Side-chain changes in a minibinder against a surface-adhesin protein E-like domain

A lysine lying among tyrosines marks the site considered here, on a surface-adhesin protein E-like domain-containing protein from a Betaproteobacteria bacterium. The binder is a 72-residue minibinder. All structures and all shifts in binding described below come from computation, not experiment.

Target sequence: MTAGRFQTGVRCWSRLWLFVIGFGFHSAVLAEWSYFSNLDGDTVLIDRSTLVQNKNRNSTIWMLTNYGSPTAQDVLSVAKWVEFDCDRSRYRYRAVYGYEGQMQTGAKLINMTKYTDWDIVKYGTVLKNVQLIACLRGPLLR

Starting binder sequence: MKKFKHKGLTIWAKREGNEVELFIHPDDKKRKSALIFVWLDDDGEVSSFSSVNDGYSEDEVKEIIEKFKELQ

Predicted structure:
Amino acid sequence: MTAGRFQTGVRCWSRLWLFVIGFGFHSAVLAEWSYFSNLDGDTVLIDRSTLVQNKNRNSTIWMLTNYGSPTAQDVLSVAKWVEFDCDRSRYRYRAVYGYEGQMQTGAKLINMTKYTDWDIVKYGTVLKNVQLIACLRGPLLR
Amino acid sequence: MKKFKHKGLTIWAKREGNEVELFIHPDDKKRKSALIFVWLDDDGEVSSFSSVNDGYSEDEVKEIIEKFKELQ
């Protein structure tokens, strides 16, 4: 009478747990810009893969600002190649690119490749926080 | 970020610390749009600036900064 009628092997849902994960293209895009901070509706990202820590104790990294829509006419993102003099807490921009869309999309409307003058990194700024990341590399930033 | 007009220019300005970013869009189509970085001293006066092109003089930048400060 107990001929094993309960075949409760209802496992058809298990095949819905197969992870189809796209590699390569997705990872390359996400790994380049990572969220860093939000200030007054503007989003700041950094690309840690572009961090270069030179032997002269200068560091360079790319920053990106996405401006909150629609506060800036025509330009919704700006990429800055910032150089830090880690010993003197100074910075300059080696290049600045302004784009029509967020995340460097659309037309490049601004193309500044002249180096700016050095200036002091002020406390309480997003740039100060970026400096801490970019200059962190030794027993107290050497 | 503050938007304002000055002498045929439409300007968006954002200040963080002593750095002011100026996005300038001239009404005159013969002039190019610009992004100008302006550094202020501790008294709020222009100490230096850098721009994408030669289209804006030191006097123009100083005037724009005075307008921006009036809006603060």

The lysine is the target's Lys80, which sits on a strand, as do Tyr91 and Tyr93, while Tyr67 belongs to a loop. The binder meets this surface mainly with side chains from its own strands. Each step makes a single change to the current lead, the best design so far, and is judged against it. The starting design holds that place at the outset.

The first step changes Glu19 to Asp, on the binder's third strand, and predicted affinity decreases sharply. Glu19 hydrogen bonds to the target's Tyr91 and Tyr93 and lies against the Tyr93 ring. With Asp, the complex cannot be modelled reliably. The charge is retained but the side chain is a methylene shorter, so it probably fails to reach the tyrosine hydroxyls.

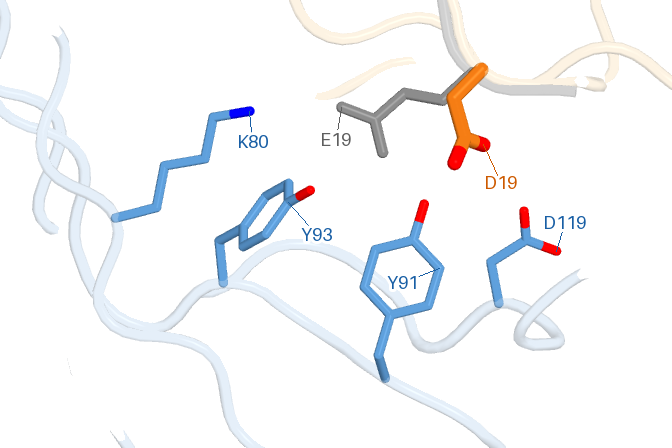
Glu19 to Asp, overlaid on the earlier design's pose near target Lys80, Tyr91 and Tyr93, with the old side chain gray, the new one orange and target residues blue. Here and below, any dashes link polar atoms that lie close in one sampled model; some don't hold up in repeat predictions, and the text doesn't count them.

Changing Glu21 to Asp, on the same strand, is predicted to be strongly deleterious. The glutamate forms a hydrogen bond with the target's Tyr67 and a salt bridge with its Lys80, whereas the variant has no dependable placement. Here too, charge without sufficient reach appears inadequate.

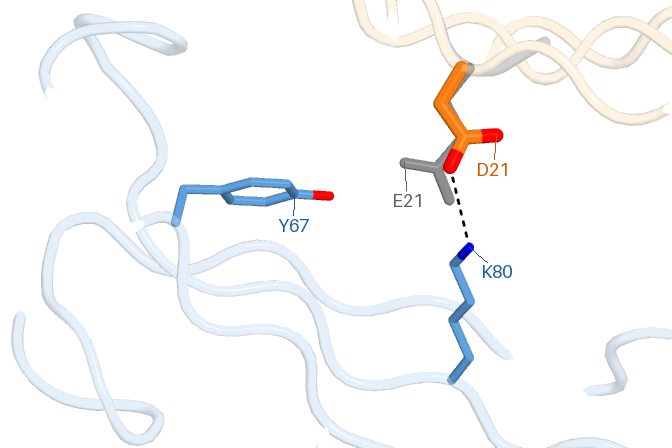
Glu21 to Asp, with target Tyr67 and Lys80.

With Glu16 to Asp, on the binder's second strand, computed binding goes up. Both residues rest against the target's Leu39 and Thr125 and hydrogen bond to the backbone of Val126, although Asp gives up the packing against Val126. Elsewhere, binder His25 replaces Met1 against target Ala72, and binder Ser33 meets target Gln73. The shorter side chain may make the same hydrogen bond with less flexibility to surrender. Asp16 is carried forward.

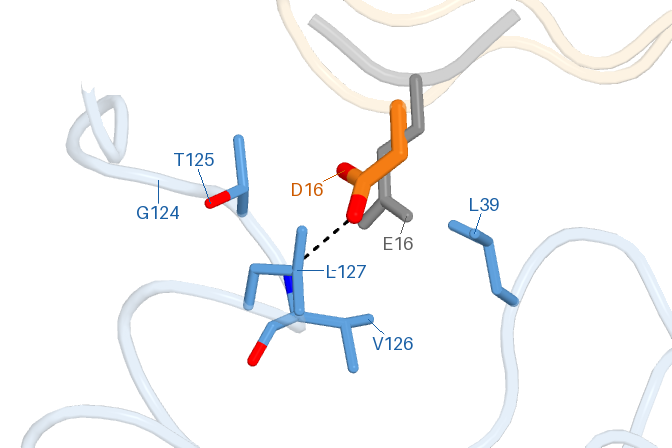
Glu16 to Asp, with target Leu39, Thr125 and Val126.

Phe23 to Leu, on the third strand, scores far below the current lead. The phenyl ring lies across a largely nonpolar patch formed by the target's Tyr67, Thr71, Gln73, Val75, Val78 and Ile110. Leu touches only Tyr67 and Val75, and the recently gained contacts of binder His25 and Ser33 disappear. A new hydrogen bond from binder Trp39 to target Asp119 does not compensate. Leucine is probably too small, and not flat enough, to cover the patch.

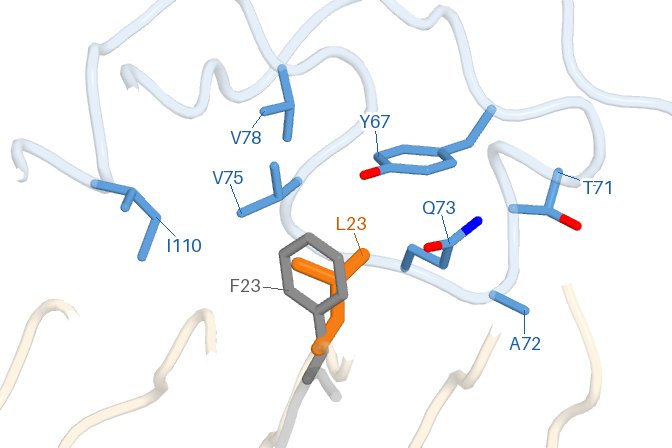
Phe23 to Leu, with target Tyr67, Val75, Val78 and Ile110.

When Asn18 is changed to Ala in a binder loop, the design is predicted to bind much more weakly. In the current lead, Asn18 hydrogen bonds to the target's Asp119 and leans on its Lys122. Ala keeps the Lys122 contact but has no amide to donate the hydrogen bond. That loss may explain the result, though asparagine also suits tight turns and could be supporting the loop's shape.

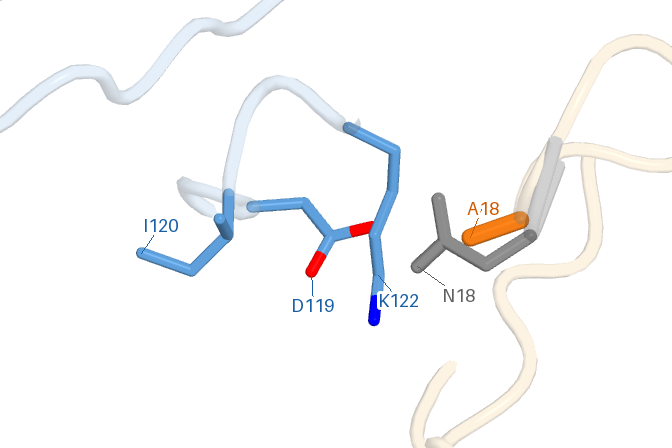
Asn18 to Ala, with target Asp119 and Lys122.

Glu19 to Lys brings a large decrease in predicted affinity. No trustworthy arrangement of the complex remains to replace the one in which Glu19 bonds to the target's Tyr91 and Tyr93. Lysine is long enough, but its ammonium group cannot accept hydrogen bonds, and a positive charge is likely to be unwelcome near the target's Lys80.

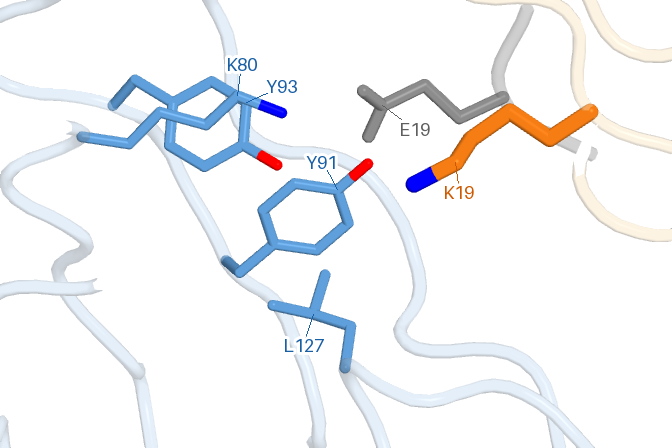
Glu19 to Lys, with target Lys80, Tyr91 and Tyr93.

For Trp39 to Tyr, on the binder's fourth strand, computed binding goes down steeply. Trp39 hydrogen bonds to the target's Tyr91 and packs against its Thr116 and Asp119. Of these, Tyr preserves only the Asp119 contact, and binder His25 also leaves target Ala72. The indole offers a broad face and an NH donor together, a geometry that the smaller phenol apparently cannot reproduce.

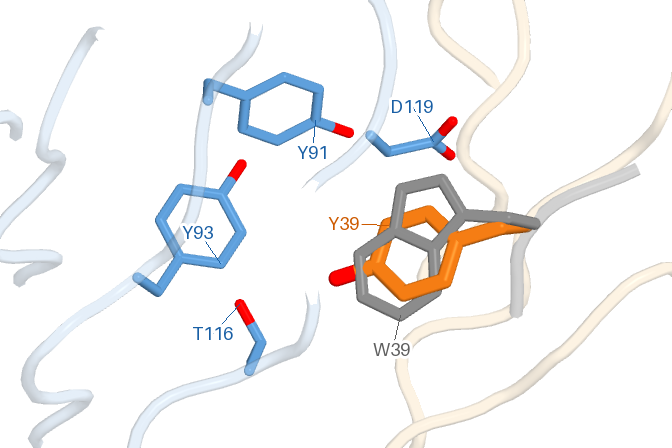
Trp39 to Tyr, with target Tyr91, Thr116 and Asp119.

His25 to Phe, on the third strand, is predicted to be deleterious. His25 touches the target's Ala72, whereas Phe lies against Asp74 instead, and binder Ser33 loses its contact with target Gln73. A nonpolar ring beside a carboxylate is plausibly a poor exchange at this rather polar target loop.

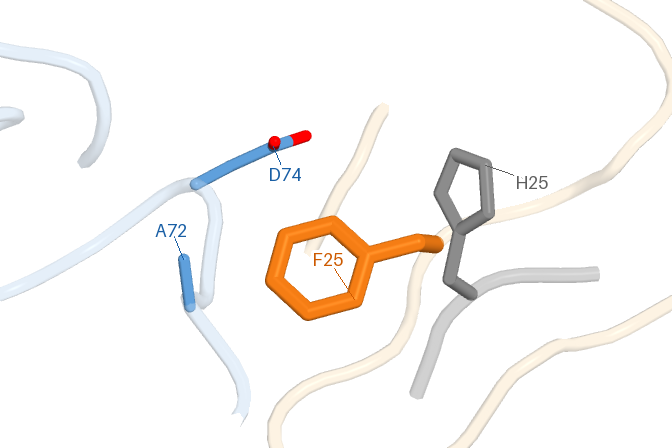
His25 to Phe, with target Ala72 and Asp74.

Changing Phe23 to Tyr makes predicted affinity decrease greatly. The phenylalanine covers the target patch around Tyr67, Val75, Val78 and Ile110, but the tyrosine variant cannot be positioned with confidence. The two differ only by a hydroxyl at the ring tip, which may clash or become buried without a hydrogen-bonding partner.

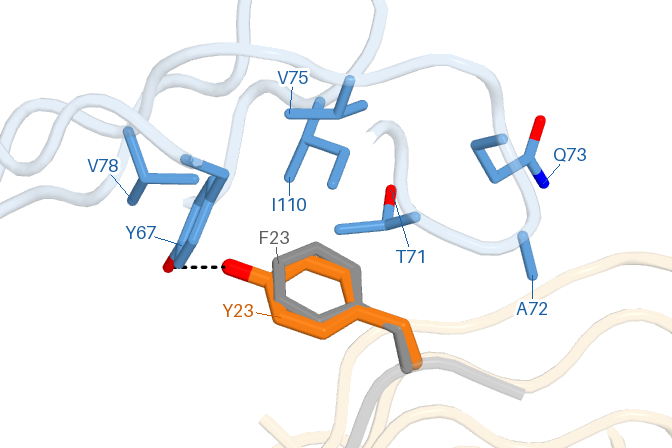
Phe23 to Tyr, with target Tyr67, Val75, Val78 and Ile110.

Ile11 to Val, on the second strand, scores above the current lead. Neither residue makes a persistent contact with the target, so the interface does not explain the gain. Valine is a good strand former, and removing a methyl group might ease packing within the binder, but this is conjecture. Val11 joins Asp16 in the current lead.

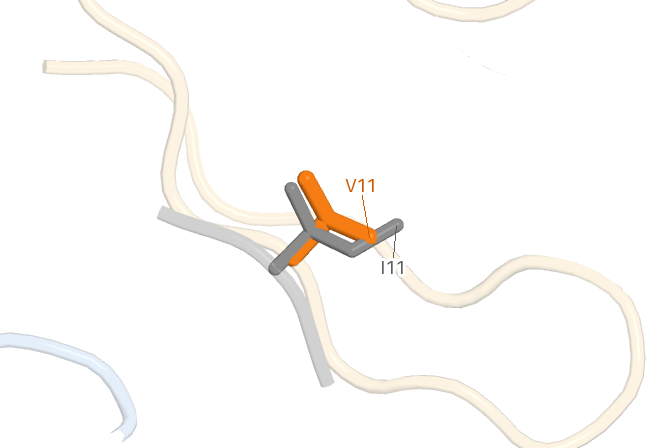
Ile11 to Val, with no target residue near enough to be drawn.

With Glu19 to Tyr, the binder is predicted to bind far more weakly. The glutamate's hydrogen bonds to the target's Tyr91 and Tyr93 give way to a complex whose arrangement is uncertain. Tyrosine can form hydrogen bonds, but it is bulky and uncharged. Taken with the Asp and Lys variants, this suggests that the position needs a carboxylate at the length glutamate provides.

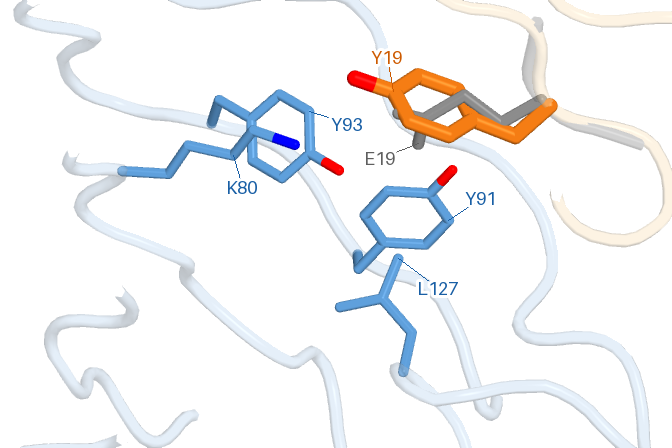
Glu19 to Tyr, overlaid on the earlier design's pose near target Lys80, Tyr91 and Tyr93.

Ile24 to Tyr, on the third strand, scores well below the current lead. Ile24 only grazes the target's Ala72, yet the variant yields no reliable model of the complex. So slight a contact cannot account for the loss. Side chains alternate between the two faces of a strand, so Ile24 probably points away from its target-facing neighbours and into the binder, where a large polar ring could disturb the fold.

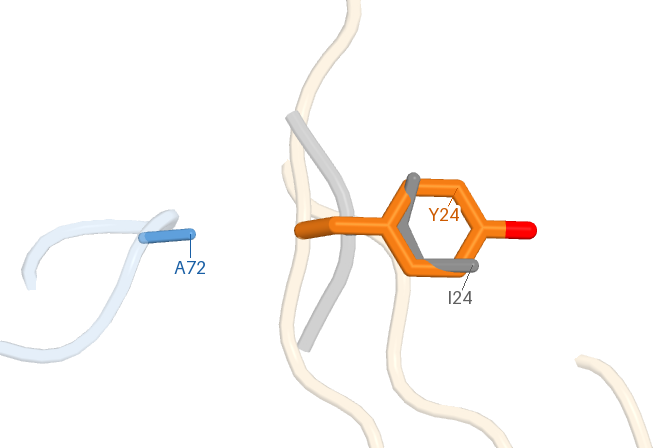
Ile24 to Tyr, overlaid on the earlier design's pose near target Ala72.

Computed binding goes down markedly when Glu21 is changed to Met. In the current lead, the glutamate hydrogen bonds to the target's Tyr67, while the methionine variant leaves the binder's position unresolved. Methionine has comparable length, but it is uncharged and accepts hydrogen bonds poorly. Reach alone therefore seems insufficient between the target's Tyr67 and Lys80.

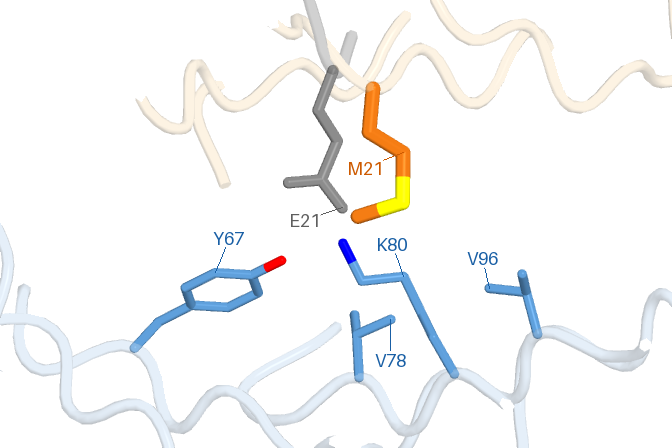
Glu21 to Met, with target Tyr67, Val78, Lys80 and Val96.

Val52 to Ser, in a binder loop, is predicted to be strongly beneficial. Val52 sits against the target's Ile110 and Met112, and Ser keeps only the Met112 contact. Binder Phe37 now packs against Met112 and binder Trp39 against target Tyr93, while binder Lys14 loses its packing against target Asp42. Removing the branched side chain may let the two aromatic residues settle closer to the target, and serine may also suit the loop better. Ser52 is retained in the current lead.

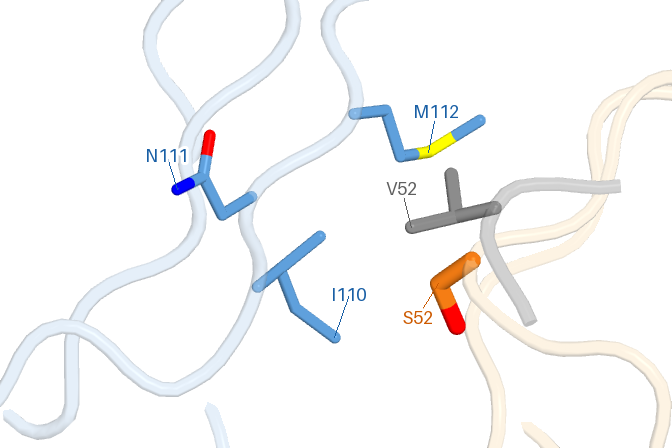
Val52 to Ser, with target Ile110, Asn111 and Met112.

After Glu21 is changed to Asn, predicted affinity decreases by a wide margin. The glutamate both hydrogen bonds to the target's Tyr67 and lies against it, whereas Asn hardly reaches that residue. The salt bridge that binder Glu19 makes with target Lys80 in the current lead is also lost. Asp offers charge without length, Met length without charge, and Asn neither, so the position appears to need both.

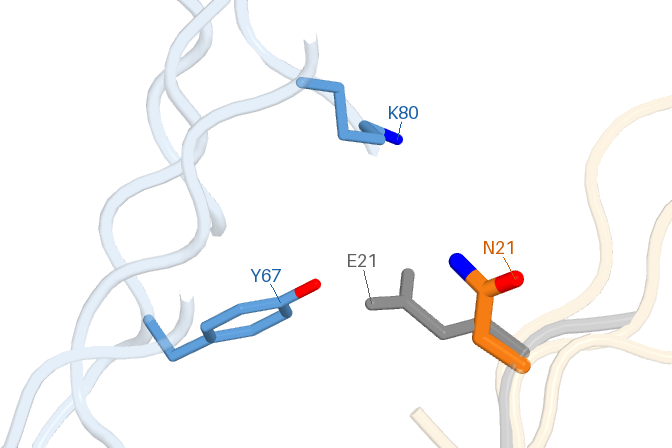
Glu21 to Asn, with target Tyr67 and Lys80.

Phe23 to Trp is predicted to be essentially neutral. In the current lead, Phe23 touches only the target's Tyr67 and Val75, and Trp extends this to Thr71, Gln73, Val78 and Ile110. Hydrogen bonds also appear from binder Asn18 to target Asp119 and from the backbone of binder Ala34 to target Gln73, and binder Trp39 packs against target Tyr91. The added contacts bring no clear predicted gain, perhaps because fitting the larger ring has a cost of its own. Phe23 is kept.

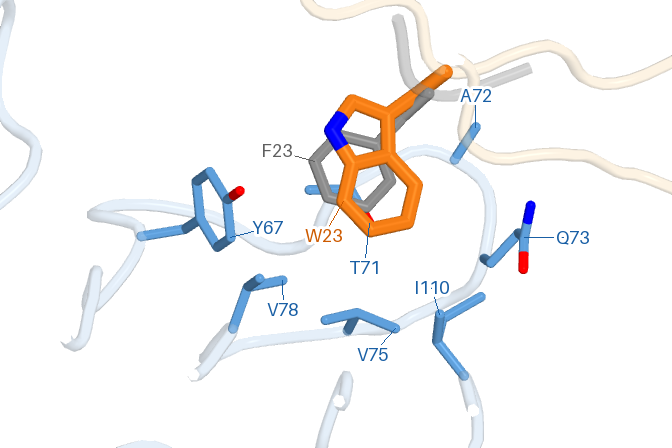
Phe23 to Trp, with target Tyr67, Thr71, Gln73, Val75, Val78 and Ile110.

The best design overall combines Ile11 to Val, Glu16 to Asp and Val52 to Ser. It scores far above the starting design, and its interface is modelled with confidence.

Final binder sequence: MKKFKHKGLTVWAKRDGNEVELFIHPDDKKRKSALIFVWLDDDGEVSSFSSSNDGYSEDEVKEIIEKFKELQ

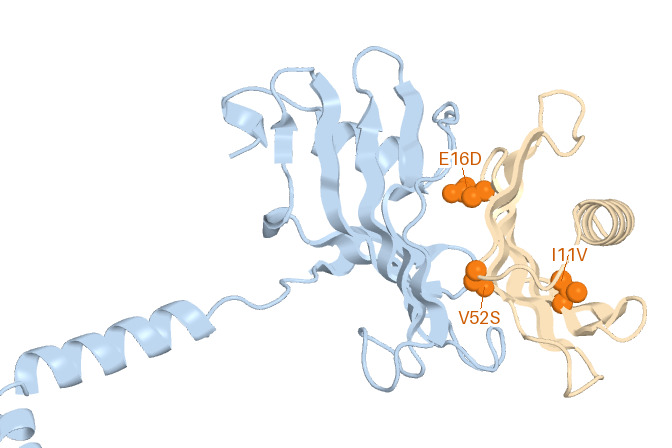
The whole final complex, with the target pale blue, the binder pale orange and the side chains that differ from the start shown as orange spheres.

For this target, the predictions favor glutamate at binder positions 19 and 21. In the final model, Glu19 bonds to the target's Lys80, Tyr91 and Tyr93, and Glu21 to its Tyr67. Every shorter, uncharged or positive replacement tried there is predicted to be strongly deleterious. The predictions also favor Phe or Trp, but not Leu or Tyr, at binder position 23, over the target's Tyr67 and Val75. They prefer Trp to Tyr at position 39, beside the target's Tyr91, and Asn to Ala at position 18, near its Asp119 and Lys122. Binder Phe37 packs against the target's Lys80, Tyr93, Val96 and Met112, but it is never varied, so its preferences are unknown.

Around these central contacts, the predictions favor smaller side chains at three binder positions: Asp16 against the target's Val126 backbone, Ser52 beside its Met112, and Val11 away from the interface. They argue against Tyr at binder position 24 and Phe at position 25, and they do not reward extra contact for its own sake.